# Fitting a minibinder to a response regulator

How does a small helical protein hold on to a surface that mixes acidic, basic and aromatic side chains? Charged groups give up water when they are buried and need partners in return, while exposed rings offer nonpolar faces that a binder can cover. This site presents all of these close together.

The target is a response regulator from Erythrobacter sp., possibly a single domain of it: MVAKLLKGCHILIVEDDFYQAQDIRDTLQQAGVEIVGCRATVPDLDEILERSKIDIALLDINLGDTQSFDFARALDAKGIPCVFLTGYDVTVVPNDLNYAKFISKPAEASAVITALHQVHSEAPKASGGGGQQVKS

The starting design is a 73-residue minibinder: PSERELRMARRLEELRGELNGFLEEWVREGKKISKEELARRAYREVGKDVETPDDEEAFEEAFKEFQEKVESQ

The two are predicted to dock like this:
């Protein structure tokens, strides 16, 4: 298990493969993560944020005939980092999202957790139960 | 039973019905797509209406049952 802290982290999962989503969620919950949503399609971000914070999002790039890039931009605008899952060549990733971490499918839950930990460890402090500060 | 439990039970039955509709149509159409593609489409389409943590819990239960039915085909 990665020793760096995901415990208490609030994670949103958007993945349309039921077994992969369930496997990832169950592994994260065993590590003490708070799953704020596990959705097969991109959710209404403002509705989730009214109920909980989001520290990191895990996003499948393709969700049937839609893509998660616009949702990722909405997350970025709120200072929420993400990790992408992809079954395709990552060369089609928009340039403004090159900062994000990408994982090729099929992905083991351990590899996903490692990527989430790397992204989380690069973010400003989220531990300690404090509220988030918005800066302009 | 509590109001929450009654809501979840009703929601579970609704989701079971929607998923069974996908299964029945797939069989009626001659199982033209794979079991995996059926499951992915059903998860996305029925999941569009699953917005709260309680609904997610009901959906997971309903979807596990659906997967078992698909595999038995």
């Amino acid at each position: 298990m990665v020793a760096k802290l995901l415990k208490g982290c609030h994670i949103l999962i958007v993945e349309d493969d039921f077994y992969q989503a369930q496997d990832i969620r169950d592994t994260l919950q065993q590590a003490g993560v708070e799953i704020v949503g596990c959705r097969a399609t991109v959710p209404d971000l403002d509705e989730i944020l009214e109920r909980s914070k989001i520290d990191i999002a895990l996003l499948d790039i393709n969700l049937g005939d839609t893509q998660s890039f616009d949702f990722a931009r909405a997350l970025d605008a709120k200072g929420i980092p993400c990790v992408f899952l992809t079954g395709y060549d990552v060369t089609v990733v928009p340039n403004d999202l090159n900062y994000a971490k990408f994982i090729s499918k099929p992905a083991e839950a351990s590899a996903v957790i490692t990527a989430l930990h790397q992204v989380h460890s690069e973010a400003p402090k989220a531990s300690g139960g404090g509220g988030q500060q918005v800066k302009s | 039973p509590s109001e929450r439990e009654l809501r979840m039970a009703r929601r579970l039955e609704e989701l079971r019905g929607e998923l069974n509709g996908f299964l029945e149509e797939w069989v009626r159409e001659g199982k033209k797509i794979s079991k995996e593609e059926l499951a992915r489409r059903a998860y996305r389409e029925v999941g569009k209406d699953v917005e709260t943590p309680d609904d997610e819990e009901a959906f997971e239960e309903a979807f596990k049952e659906f997967q078992e039915k698909v595999e038995s085909q």

Every structure and outcome here is a computed prediction, not a measurement. Each mutant is built on the incumbent, the best design so far, and compared with it. Replacements are always in the binder.

At the start, the binder's second helix faces the target's acidic D16 and D17. Its third helix runs past the target's aromatic F18 and Y19, basic R25, and the strand carrying C38 and R39.

## 1. R40K + R44S

Problem: How would R40K + R44S, both in helix 2, change engagement with the target?

Solution: Predicted engagement is far weaker, with no reliable pose. In the incumbent, binder R40 forms salt bridges with target D16 and D17, while binder R44 pairs with D16 and lies against target T41 and G64. Lysine keeps the charge but lacks arginine's broad hydrogen-bonding head, and serine gives up both charge and reach. The acidic loop probably loses its partners, though the two replacements cannot be judged separately.

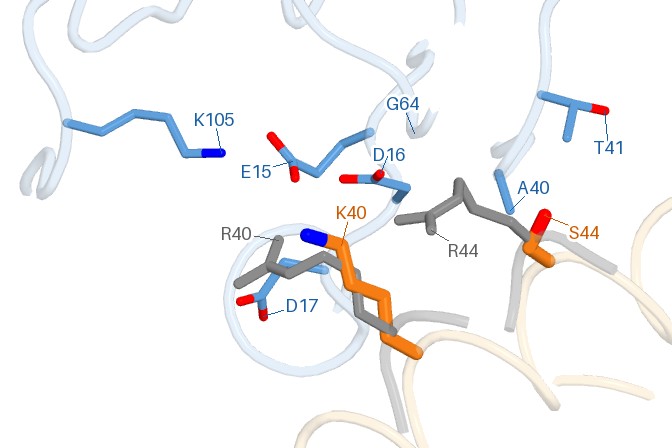
R40K and R44S near target D16, D17 and T41, with old side chains gray, new ones orange and target residues blue. These views use one predicted model apiece and draw its polar contacts as dashes; the text follows the consensus of the predictions, so the two can differ.

## 2. G17A + E51R

Problem: Does G17A in helix 1 with E51R in the loop before helix 3 reduce affinity?

Solution: No, predicted affinity rises, and this mutant becomes the incumbent. Binder E51 sits near the like-charged target E47. The new arginine rests against target E47 and R39, despite sharing the latter's charge, and makes a backbone hydrogen bond to the target's own R51. Binder position 17 has no steady target contact either way, but alanine may stabilize the helix. Either replacement could be responsible.

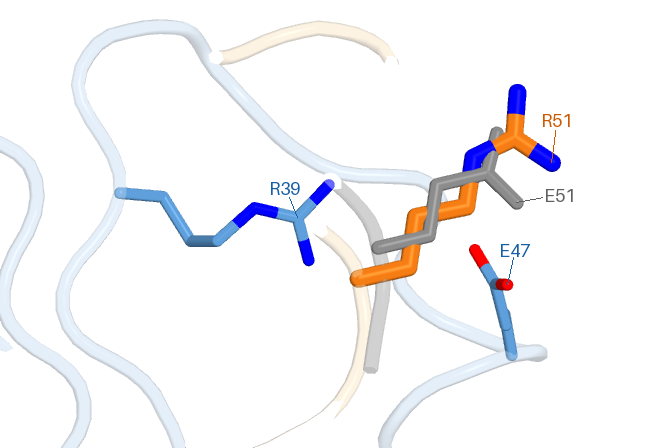
E51R beside target R39 and E47.

## 3. F63M

Problem: If F63M in helix 3 were the only difference from the incumbent, would binding remain the same?

Solution: No, it is predicted to decrease. Both side chains touch target F18, but a flat, rigid ring plausibly fits that aromatic face better than flexible methionine. Among other shifts, binder E56 gains a salt bridge to target R39, while binder V50 loses its backbone hydrogen bond to that residue. The incumbent keeps F63.

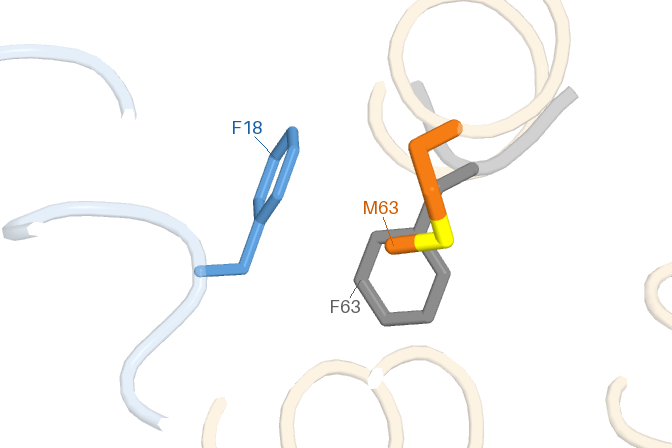
F63M next to target F18.

## 4. R40H + F63W

Problem: What would R40H + F63W do to engagement?

Solution: Modelled engagement drops sharply, and no dependable pose emerges. Histidine is shorter than arginine and mostly neutral, so it is unlikely to maintain the salt bridges to target D16 and D17. Tryptophan may also be too bulky where binder F63 meets target F18. We cannot tell which matters more.

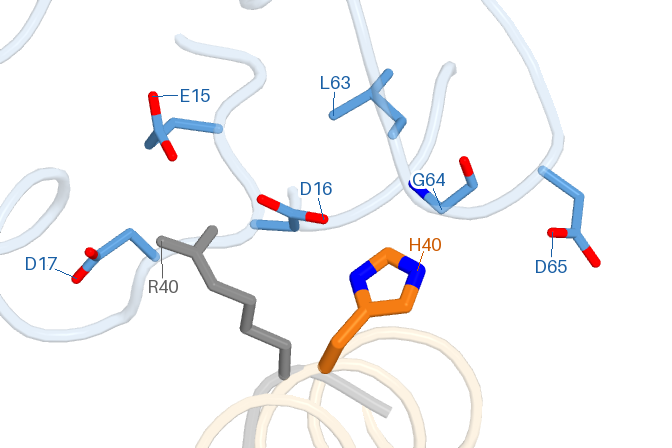
R40H near target D16 and D17, with the mutant laid onto the incumbent's pose.

## 5. P53T

Problem: Does P53T, at the start of helix 3, lower affinity?

Solution: No, computed affinity goes up, making this the incumbent. Proline has no steady target contact, and it offers neither a backbone NH nor a hydroxyl. Threonine supplies both, hydrogen-bonding to target E47 through backbone and side chain while leaning on target R51.

The pose also shifts. Binder E36, A39 and R40 settle against target Y19, while binder R44 leaves target T41 and G64, and binder V50 loses its backbone bond to target R39. The gain belongs to this single replacement, and probably reflects both the new hydrogen bonds and the new seating.

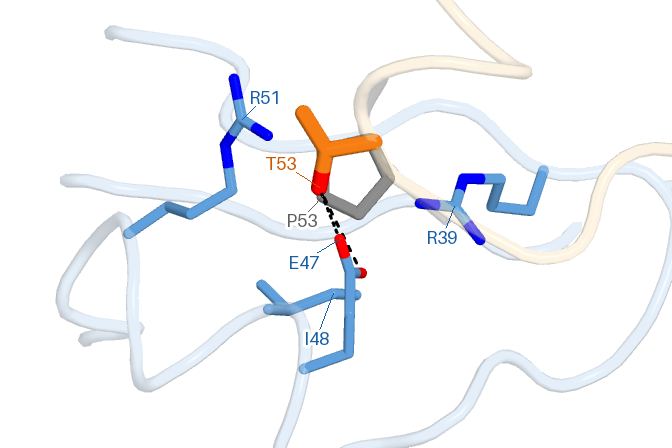
P53T near target R39, E47 and R51, with the old binder laid onto the new pose.

## 6. D49H

Problem: With D49H alone, at the end of helix 2, would binding stay the same?

Solution: Yes, predicted binding is about the same. Neither aspartate nor histidine makes steady contact with the target, which likely explains why removing this charge matters little. The incumbent stays.

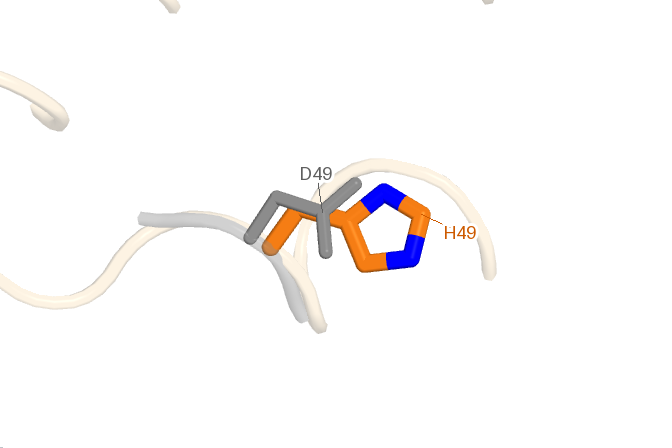
D49H, with no target residue close enough to be drawn.

## 7. A39L + Y43W

Problem: How would A39L + Y43W in helix 2 alter engagement?

Solution: Predicted engagement is essentially unchanged. Binder A39 touches target Y19, whereas leucine touches F18. Binder Y43 lies across target D16, D17, F18 and A40; tryptophan keeps all but D17, adds C38, and hydrogen-bonds to the backbone of target E15. Meanwhile, binder E56 stops packing against C38. There seems to be room for larger side chains, but gains and losses may cancel. Neither replacement is kept.

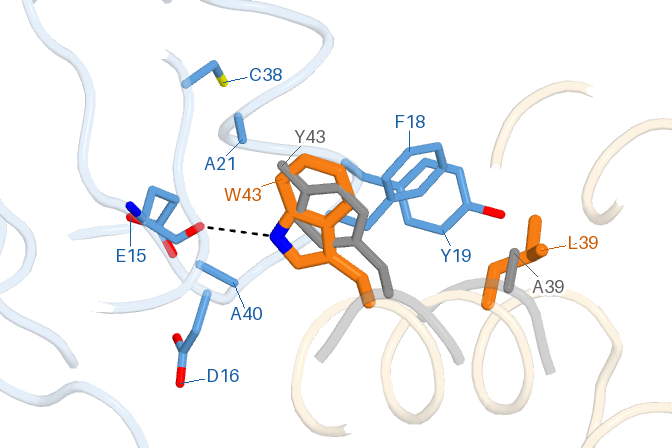
A39L and Y43W among target E15, D16, F18, Y19, C38 and A40.

## 8. T53V + Q67E

Problem: Does T53V + Q67E, at opposite ends of helix 3, reduce affinity?

Solution: Yes, predicted affinity falls steeply, and the pose becomes uncertain. Valine resembles threonine in shape but has no hydroxyl to offer target E47. Glutamate puts a charge where neutral binder Q67 rests on target F18. Both are plausible costs, and the pair does not isolate either.

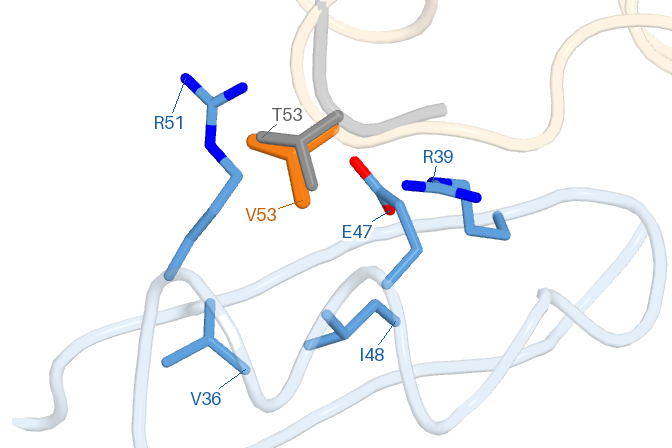
T53V near target R39, E47 and R51, with the mutant laid onto the incumbent's pose.

## 9. E56D + Q67R

Problem: If only E56D + Q67R in helix 3 set the mutant apart, would binding hold steady?

Solution: No, it is expected to decrease. Binder E56 lies along target G37, C38 and R39, hydrogen-bonding to the C38 backbone and forming a salt bridge with R39. Aspartate keeps both polar links but, one carbon shorter, loses the packing on G37 and C38, which may be the cost. Arginine at binder position 67 still touches target F18, and binder R7 comes near the like-charged target R51. The incumbent stands.

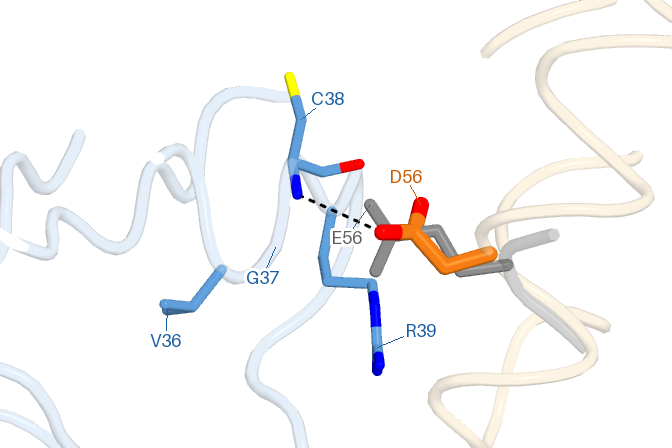
E56D beside target G37, C38 and R39.

## 10. E36I + K48H

Problem: How would engagement respond to E36I + K48H in helix 2?

Solution: The prediction is much weaker engagement. Isoleucine touches target Y19 just as binder E36 does, while histidine only grazes target T41, which the longer K48 packs against. These modest contact changes do not explain so large a drop.

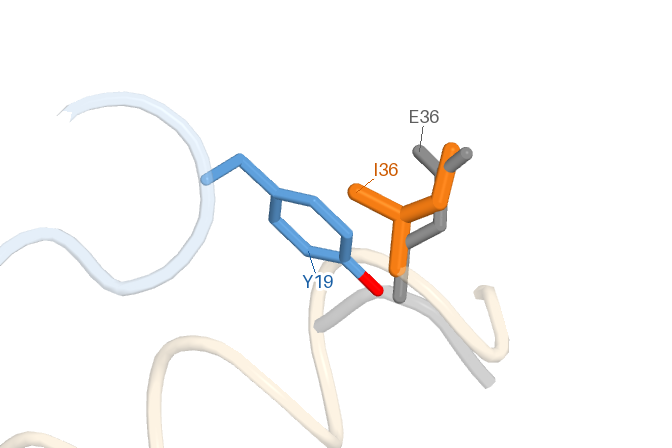
E36I next to target Y19.

## 11. K48I + E60M

Problem: Does K48I in helix 2 with E60M in helix 3 cost affinity?

Solution: Yes, predicted affinity is far lower, and no convincing pose is found. Methionine cannot replace the salt bridge from binder E60 to target R25, and branched isoleucine may not reach target T41 as lysine does. Both mutants that alter K48 fare badly, but each carries a second replacement.

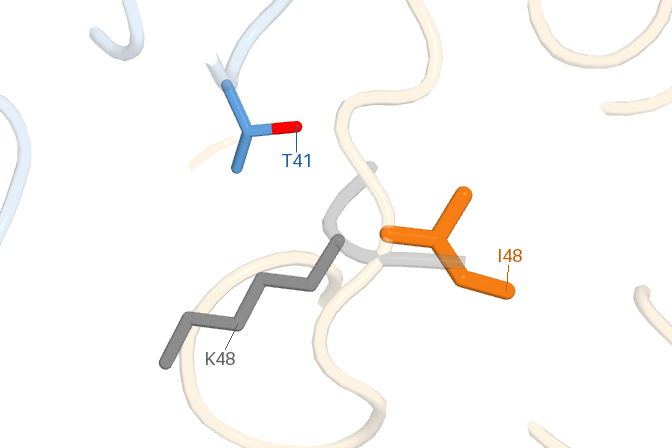
K48I near target T41, with the mutant laid onto the incumbent's pose.

## 12. R40E + G47V

Problem: Were R40E + G47V in helix 2 the only changes, would binding be unaffected?

Solution: No, modelled binding decreases greatly, leaving no trustworthy pose. Binder R40 pairs with target D17 and rests on Y19, so glutamate would turn an attraction into a repulsion. Binder G47 just brushes target A40 and T41, where valine might crowd the interface. All three R40 mutants lose the pose, which suggests that arginine matters, although none tests it alone.

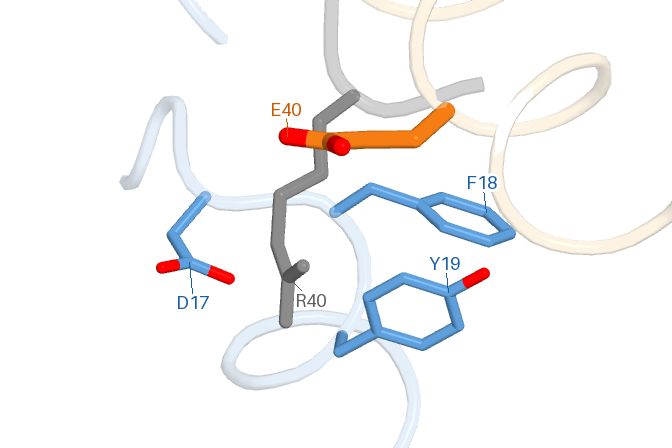
R40E near target D17, F18 and Y19.

## 13. E56D + F63M

Problem: How would E56D + F63M affect engagement?

Solution: Computed engagement weakens. Aspartate keeps the salt bridge to target R39 but loses G37 and C38, this time including the backbone hydrogen bond. Methionine still touches target F18. New contacts, including a hydrogen bond from binder Q67 to target Q22, apparently do not compensate. Since F63M is unfavorable alone in mutant 3, the share due to E56D is unclear.

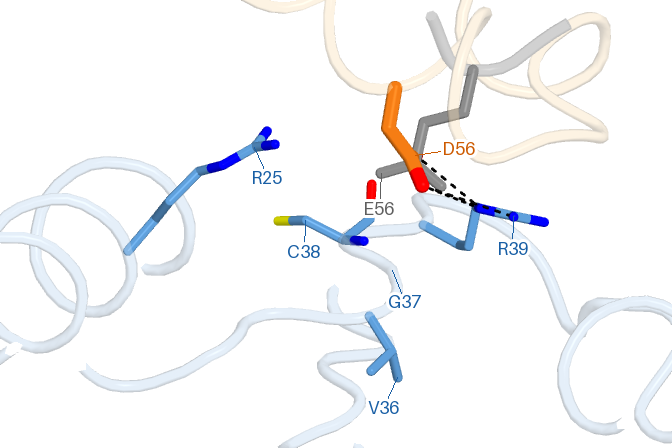
E56D near target R25, G37, C38 and R39.

## 14. Y43F + F63M

Problem: Does Y43F + F63M reduce affinity?

Solution: Yes, predicted affinity is lower. Without tyrosine's hydroxyl, binder position 43 still covers target D16, D17, F18 and A40. Methionine remains on F18, and binder A39 now touches it too. The contacts show no obvious loss, and F63M may be enough to account for the decline.

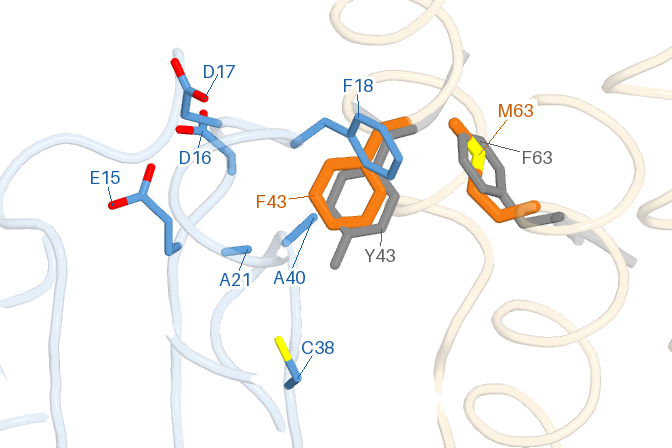
Y43F and F63M around target D16, D17, F18 and A40.

## 15. A39M + R51E

Problem: If A39M in helix 2 and R51E in the loop were the only differences, would binding remain the same?

Solution: No, it is predicted to increase, and this mutant takes over as incumbent. Binder A39 reaches only target Y19, whereas methionine spans both F18 and Y19. Binder position 51 returns to its original glutamate and, with either charge, only skims target R39. Covering both rings is the likelier explanation, though A39M is not tested alone. Notice that arginine at position 51, part of an earlier gain, is dispensable here.

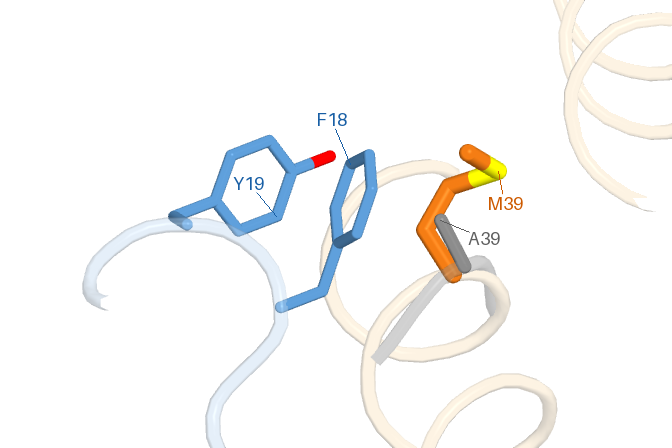
A39M beside target F18 and Y19.

## 16. E51P + E56L

Problem: What would E51P + E56L mean for engagement?

Solution: Predicted engagement is far weaker, without a credible pose. Leucine cannot reproduce binder E56's salt bridge to target R39 or its hydrogen bond to the C38 backbone. Binder E51 hardly contacts the target, but proline could distort the loop leading to T53. Either might unseat the binder.

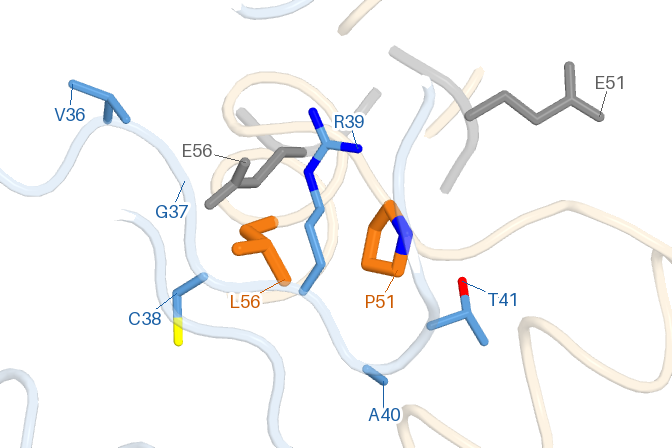
E51P and E56L near target G37, C38 and R39, with the mutant laid onto the incumbent's pose.

## 17. E60D + Q67R

Problem: Does E60D + Q67R in helix 3 lower affinity?

Solution: No, expected affinity stays about level, and the incumbent is retained. Aspartate preserves the salt bridge to target R25, and arginine touches target F18 as glutamine does. This apparent tolerance of Q67R points to E56D as the likelier cost in mutant 9.

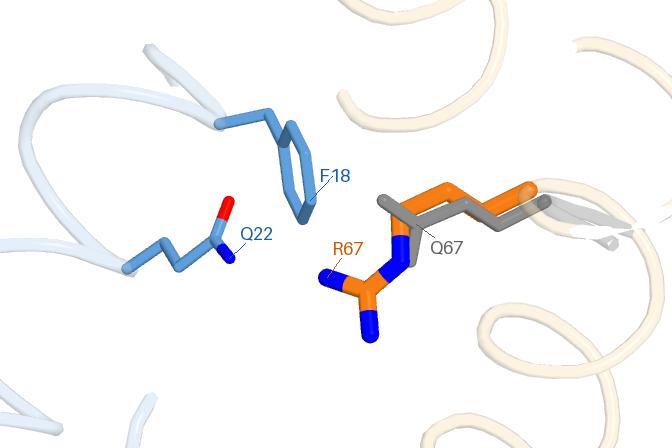
Q67R near target F18 and Q22.

## What this target wants

The best design is mutant 15, carrying G17A + P53T + A39M relative to the start: PSERELRMARRLEELRAELNGFLEEWVREGKKISKEELMRRAYREVGKDVETTDDEEAFEEAFKEFQEKVESQ

It is predicted to bind far better than the starting design, with a confidently modelled interface.

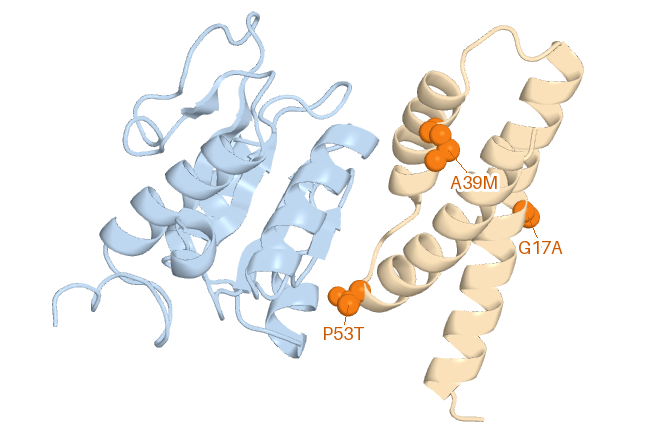
The final complex, with the target pale blue, the binder pale orange and side chains that differ from the start as orange spheres.

The predictions favor arginines at binder positions 40 and 44, facing target D17 and D16, with an aromatic ring at 43 lying between the acidic loop and target A40. Around target F18 and Y19, they favor phenylalanine at binder position 63 and, less certainly, methionine at 39.

Along helix 3, they favor polar partners: threonine at 53 to hydrogen-bond with target E47 and R39, full-length glutamate at 56 for target C38 and R39, and an acid of either length at 60 for target R25. Binder D54 adds a salt bridge to target R51. Positions 49 and 51 appear less particular about charge.

The predictions argue against methionine at 63, proline at 53, removing the arginines from the acidic loop, and putting nonpolar side chains where T53, E56 or E60 make polar links. Binder E36, G47 and K48 are also safer left alone. Apart from the comparisons isolated at 53 and 63, these cautions rest on paired replacements and remain inferences.